The target was uL24, a protein of the large ribosomal subunit, and the binder was a nanobody (VHH). The site lay mainly on β-strands and neighboring loops, where hydrophobic side chains mixed with charged ones. All structures and binding effects described here were computed, and none was measured.

Target sequence: MHVKKGDKVQVITGKDKGKQGVILVAFPKENRVIVEGVNIVKKHSKPSQLNPQGGIITKEAPIHVSNVMPLDPKTGEPTRVGYKVEDGKKVRIAKKSGELLDK

Starting nanobody: QVQLVESGGGVVQPGRSLRLSCAASGFTISKFYMGWYRQAPGKQRELVARIGDDGSITNYADSVKGRFTISRDNSKNTMYLQMNSLKPEDTAVYYCAAKKYSLDSGRDTYWGQGTQVTVSS

Predicted complex (target, then binder):
Amino acid sequence: MHVKKGDKVQVITGKDKGKQGVILVAFPKENRVIVEGVNIVKKHSKPSQLNPQGGIITKEAPIHVSNVMPLDPKTGEPTRVGYKVEDGKKVRIAKKSGELLDK
Amino acid sequence: QVQLVESGGGVVQPGRSLRLSCAASGFTISKFYMGWYRQAPGKQRELVARIGDDGSITNYADSVKGRFTISRDNSKNTMYLQMNSLKPEDTAVYYCAAKKYSLDSGRDTYWGQGTQVTVSS
Repeated sequence: MHVKKGDKVQVITGKDKGKQGVILVAFPKENRVIVEGVNIVKKHSKPSQLNPQGGIITKEAPIHVSNVMPLDPKTGEPTRVGYKVEDGKKVRIAKKSGELLDK
Repeated sequence: QVQLVESGGGVVQPGRSLRLSCAASGFTISKFYMGWYRQAPGKQRELVARIGDDGSITNYADSVKGRFTISRDNSKNTMYLQMNSLKPEDTAVYYCAAKKYSLDSGRDTYWGQGTQVTVSS
């Protein structure tokens, strides 16, 4: 996957196109992520001991990684991911600017 | 029985500090994002701070950045909120929450009962 937990990303397609958020969790085997504030669904929650208030709650649902691009740290705009070797390790870079994505 | 219990609330003067604790029982917090939310009378519950399951990600509401610090101690099954430089607008009931993100389960969101924080001169 070109993105990982903690990346700031923008949604580039679908109903949430243009929204930005931080990747809260990644599912590498499924090529899916949960992004803060993205793909919000509403659910009715019945009152219970753990949630006595109940009612309508919102939550972020997973989206496919093809729907997001990480933000270029220099420009703040969505970027494709490139790679280079730094200190013997492969690191991600913003392809156009060359800025490191791994901070 | 699964439970989250907040403690450490109280009445303090502006500029003072409080430390909130959220102790979990009946489950371990190690796989959960933990968060503090607050609700003032007549207002909607709002996120104050969130911390990732391993502590590597933190998010703060703009209104509390630089003043509040969220932390967790998974070995004690407890989350904390250090609240410095308190203001009257921080007055609210503070709730802790535990949320486990998965492909198929928004079911793993647990809430505490809340602790009152009052900042008054």

Residues are numbered sequentially along each chain, not by an antibody scheme. Each mutant was made from and compared with the working design, the best sequence up to that point.

## L103→M

The replacement L103→M, in CDR3, was predicted to be tolerated. Leucine lay against target F27, E30, R32 and P62, and methionine reached the same residues. Both side chains are nonpolar and similar in volume, which probably let either cover the rings and the hydrocarbon stems of this patch. With no clear gain, the working design kept leucine.

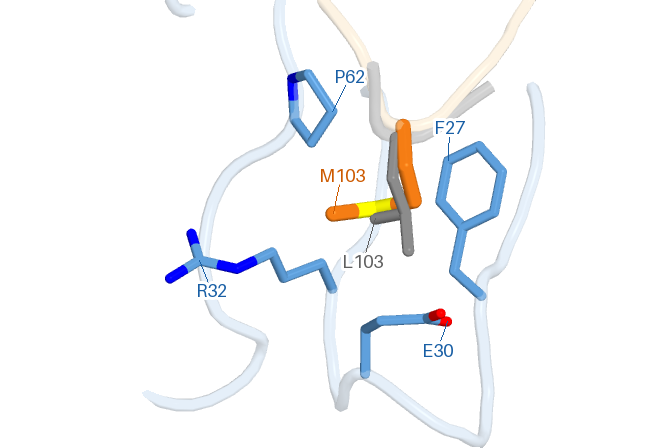
L103→M is shown with the old side chain in gray, the new one in orange, and target F27, E30, R32 and P62 in blue. Here and below, any dashes link polar atoms that lie close in one sampled model; only those that persist from model to model count as bonds in the text.

## Y33→I

In CDR1, Y33→I was predicted to impair binding. Tyrosine had both rested on target L24 and hydrogen-bonded to its backbone, whereas the mutant could not be placed reliably on the target. Isoleucine is hydrophobic but shorter and has no hydroxyl, so the loss of reach, of the hydrogen bond or of both may have been responsible.

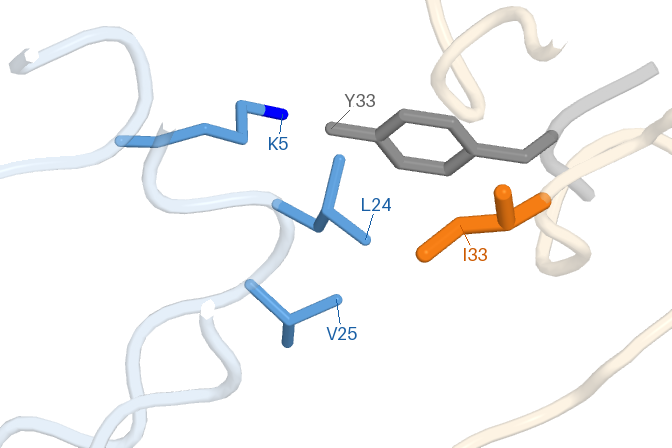
Y33→I is shown beside target K5, L24 and V25.

## Y101→A

The calculation disfavored Y101→A in CDR3. The tyrosine had covered target L24, V25 and I34, a hydrophobic cluster on the strands. No dependable model of the complex emerged with alanine, whose single methyl group would presumably leave much of that cluster uncovered.

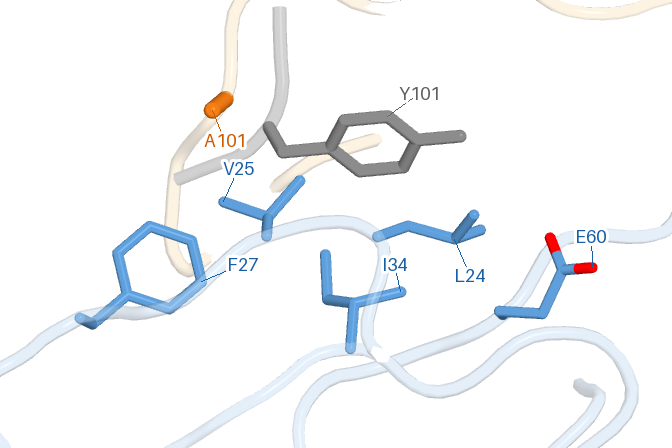
Y101→A appears with target L24, V25, F27, I34 and E60.

## R107→W

For R107→W, also in CDR3, the predicted effect was negative. Arginine had only grazed target K43 and K59, and the mutant's position on the target was uncertain. Such faint contacts did not explain the result. Removing a positive charge near lysines can look attractive, but this exchange also introduced a large, rigid ring.

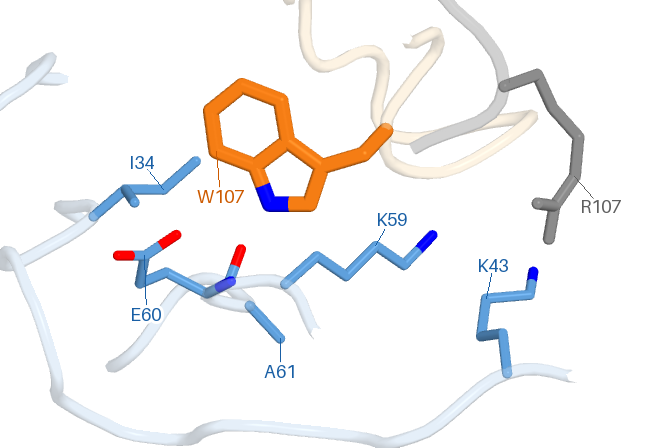
R107→W is laid onto the working design's pose, near target I34, K43, K59, E60 and A61.

## D53→S

The CDR2 replacement D53→S was computed to be unfavorable. Aspartate had formed a salt bridge with K5, in a target loop, and the serine mutant gave no trustworthy binding arrangement. Serine is small and polar but neutral, which suggested that polarity alone could not stand in for the charge.

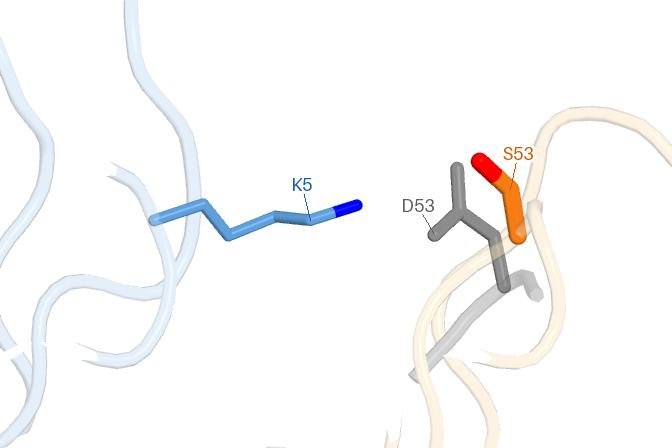
D53→S is shown next to target K5.

## L103→R

Back in CDR3, L103→R was predicted to be damaging. Leucine's contacts with target F27, E30, R32 and P62 gave way to a complex too uncertain to interpret. Arginine could in principle pair with target E30, but it would also bring positive charge near target R32. Since methionine had been tolerated, a preference for nonpolar packing seemed likely.

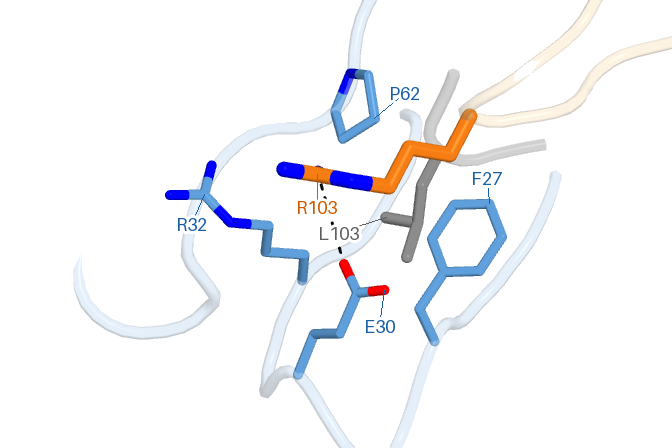
L103→R appears among target F27, E30, R32 and P62.

## D53→W

D53→W was predicted to impair binding. It removed the CDR2 carboxylate that had paired with target K5, and no reliable placement was found. An indole ring can interact favorably with lysine, but nothing suggested that it compensated here. As with serine, the missing charge was the simplest explanation.

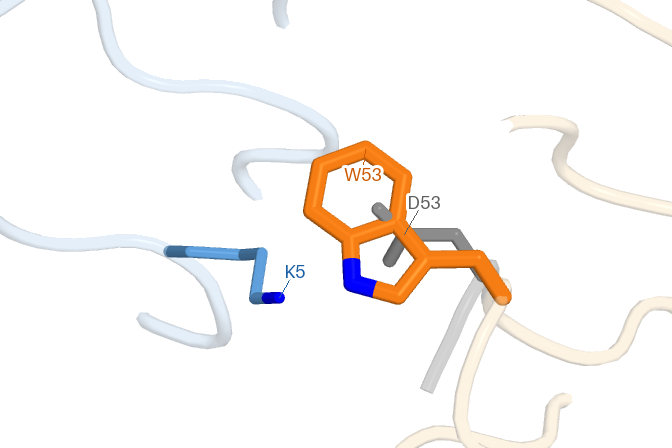
D53→W is drawn with target K5.

## S102→R

The predicted effect of S102→R in CDR3 was negative. Serine had made only glancing contact with target F27, I34 and P62, and the mutant's contacts could not be assigned. Lying between binder Y101 and L103, both of which pressed against the target, this position may have had little room for a long side chain.

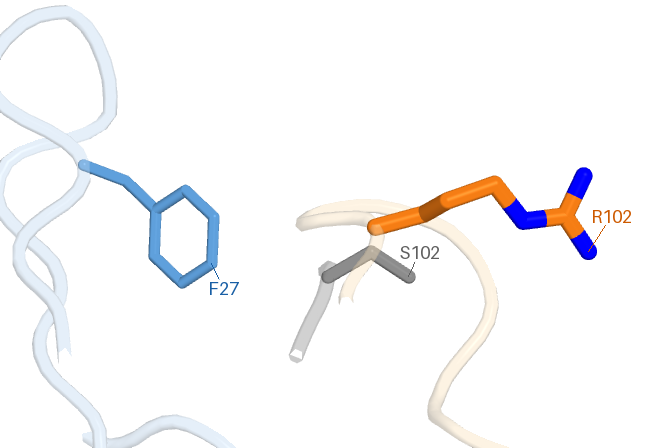
S102→R is superimposed on the working design's pose beside target F27.

## S102→W

S102→W was disfavored by the calculation. Tryptophan offered a broad hydrophobic surface where serine had merely brushed target F27, I34 and P62, yet it yielded no convincing complex. A charged and an aromatic replacement had now fared alike, pointing to their shared bulk, or to a role for serine in shaping the loop.

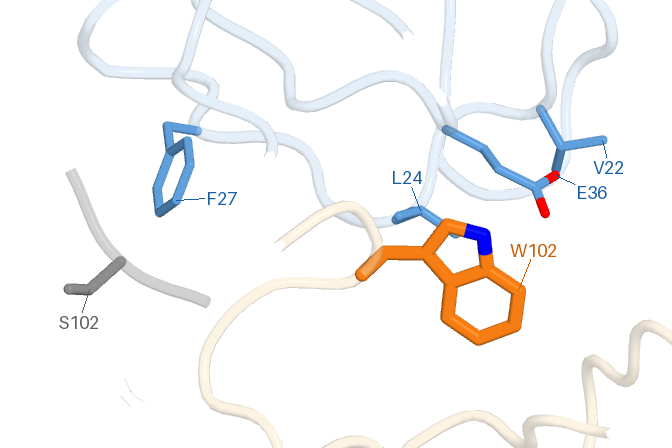
S102→W is laid onto the working design's pose with target V22, L24, F27 and E36.

## L103→Q

L103→Q was computed to be unfavorable. Unlike leucine, which sat against target F27, E30, R32 and P62, glutamine left the binding geometry unresolved. It resembles methionine in length but ends in a polar amide. Together with the arginine mutant, this suggested that the position needed hydrophobic character as well as reach.

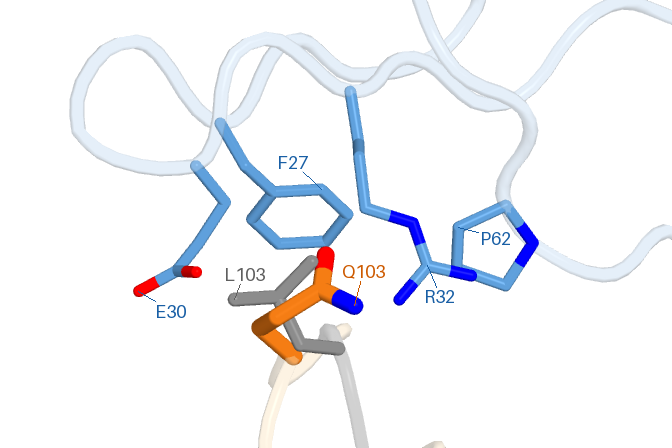
L103→Q is shown against target F27, E30, R32 and P62.

## D53→V

In CDR2, D53→V was predicted to be damaging. Valine could not reproduce the salt bridge to target K5, and the mutant lacked a well-defined position on the target. Small polar, large aromatic and branched aliphatic side chains had all been disfavored here, strengthening the inference that the negative charge mattered.

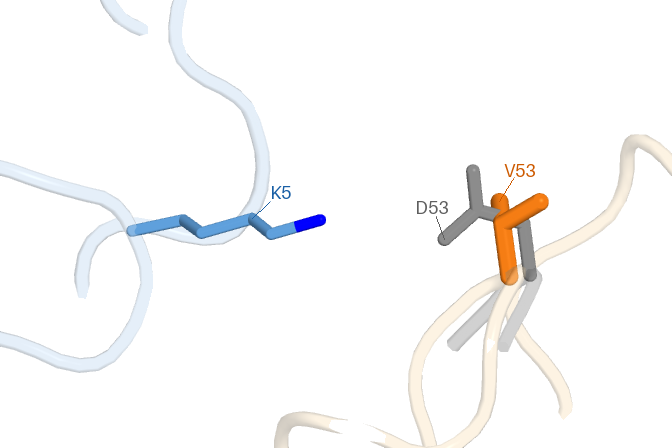
D53→V appears beside target K5.

## D54→Y

At the next CDR2 position, D54→Y had a negative predicted effect. This aspartate had only skimmed target K5, and the tyrosine mutant could not be modelled in the complex with confidence. Lost charge or added bulk might have contributed, but the contacts did not settle the cause.

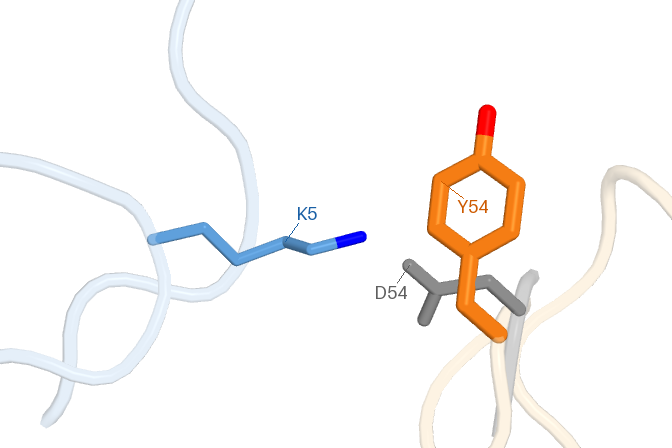
D54→Y is shown near target K5.

## D54→E

D54→E was predicted to be tolerated. Glutamate made no persistent target contact in place of aspartate's marginal one, while binder Y33 gained packing against target K5. Set beside the tyrosine mutant, this hinted that an acidic residue suited the neighborhood even without a direct salt bridge. The working design retained D54.

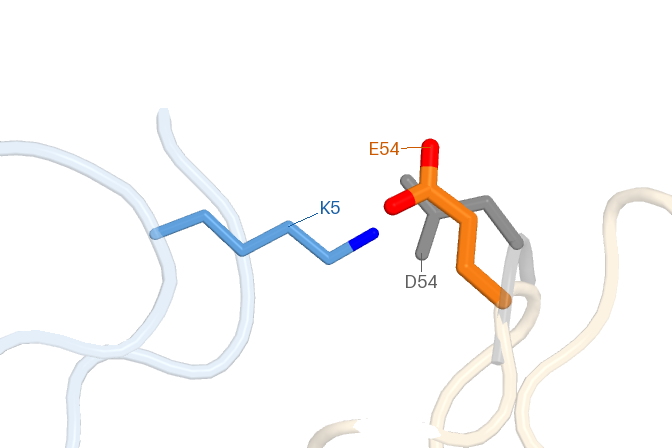
D54→E is drawn alongside target K5.

## K100→W

The CDR3 replacement K100→W was predicted to impair binding. Lysine had no lasting contact with the target and the mutant's placement was unreliable, so the contacts offered no explanation. One possibility was that tryptophan disturbed the loop presenting binder Y101 and L103.

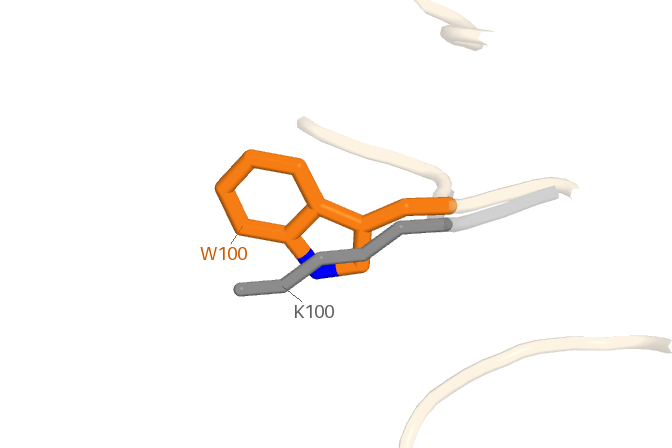
K100→W is shown with no target residue close enough to be drawn.

## T109→D

T109→D in CDR3 was predicted to improve binding greatly. Threonine had made no stable target contact, whereas aspartate packed against target K59 and formed a salt bridge with it. Elsewhere, binder K99 gained a hydrogen bond to the backbone of target T58 and binder W111 gained packing against target I57, while binder I57 lost contact with target G6.

The new charge pair was the likeliest source of the gain, and it may have helped seat CDR3 along this target strand. The mutant replaced the starting sequence as the working design.

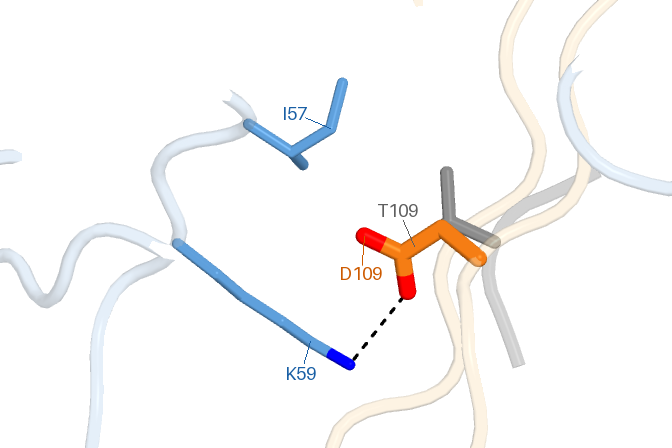
T109→D appears with target I57 and K59.

## I57→P

With D109 in place, the binder's CDR2 replacement I57→P was computed to be unfavorable. In the working design, isoleucine leaned on target K5 and V22. Proline held no consistent contact, although binder Y33 picked up one with target V25. Proline reaches less far and restricts the backbone, and either property could have cost the packing. Isoleucine stayed.

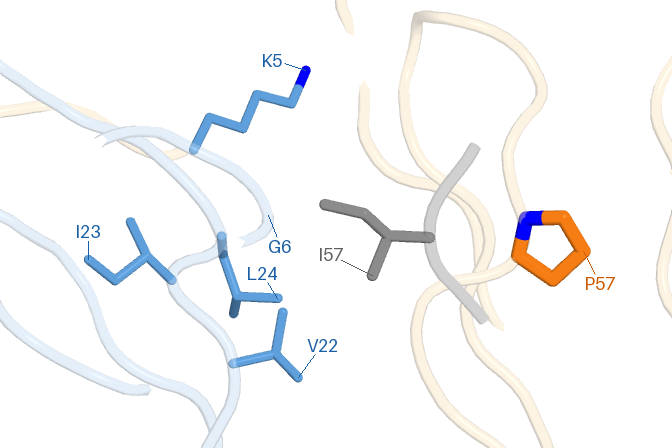
Binder I57→P is shown with target K5, G6, V22, I23 and L24.

## K99→I

In CDR3, K99→I was predicted to be advantageous. Lysine's hydrogen bond to the backbone of target T58 was exchanged for isoleucine's packing against target K59. A lysine's long hydrocarbon stem can support a nonpolar neighbor while its tip forms a salt bridge, so I99 plausibly complemented binder D109. Removing a positive charge near target K59 may also have helped. The working design now carried both I99 and D109.

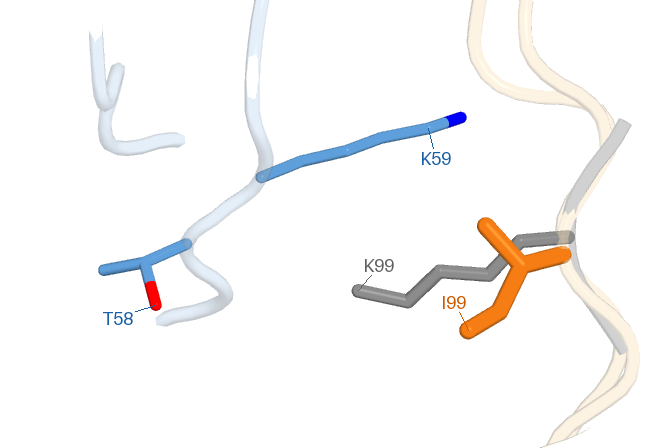
K99→I is drawn beside target T58 and K59.

## R50→K

The calculation disfavored R50→K in CDR2. Arginine formed a salt bridge with target E60 in the working design, and lysine preserved it, while binder V2 gained a backbone hydrogen bond with target Q49. The contacts therefore did not account for the decline. Arginine's broader, planar charged group may have fitted better, and R50 was kept.

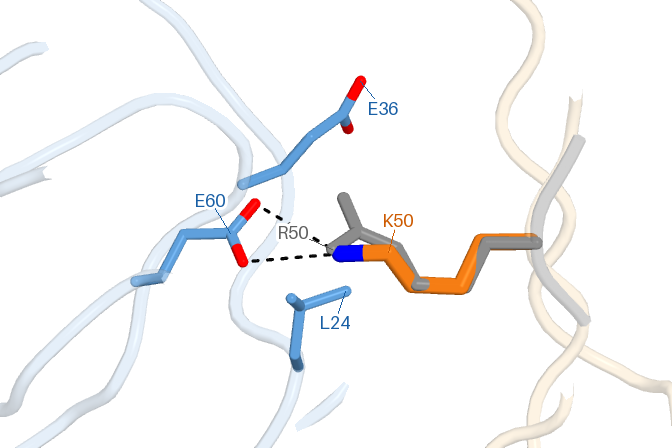
R50→K appears with target L24, E36 and E60.

## The final design and what the target wanted

The best design overall carried K99→I + T109→D and was predicted to bind far better than the start. Its interface was modelled with moderate confidence.

Final nanobody: QVQLVESGGGVVQPGRSLRLSCAASGFTISKFYMGWYRQAPGKQRELVARIGDDGSITNYADSVKGRFTISRDNSKNTMYLQMNSLKPEDTAVYYCAAIKYSLDSGRDDYWGQGTQVTVSS

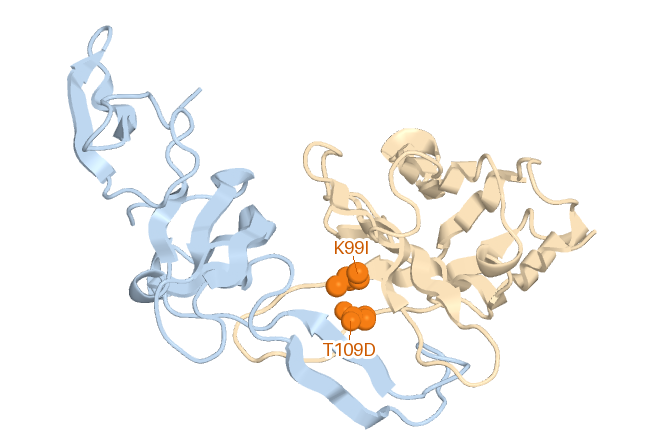
The whole final complex is shown with the target in pale blue, the binder in pale orange, and the side chains changed by K99→I + T109→D as orange spheres.

The predictions favored a binder that met the target's charges with opposite ones: aspartate at 109 for target K59, aspartate at 53 for target K5, and arginine in preference to lysine at 50 for target E60. D109 brought the largest predicted gain, and a nonpolar isoleucine at 99, against the same target lysine, added to it.

On the hydrophobic parts of the strands, the calculation favored tyrosine at binder position 33 for target L24 and its backbone, tyrosine at 101 over target L24, V25 and I34, leucine or methionine at 103 beside target F27, and isoleucine at 57 against target V22. Binder V2, R45, Y95, Y110, W111 and Q113 also met the target loop from L50 to G54 in the final model, though no mutant tested them.

The changes to avoid, according to the predictions, were removing the charge at binder position 53, shortening the tyrosines at 33 or 101, making 103 polar or charged, and putting proline at 57. Bulky replacements at 54, 100, 102 and 107 were disfavored as well, so a position with little target contact was not necessarily free space.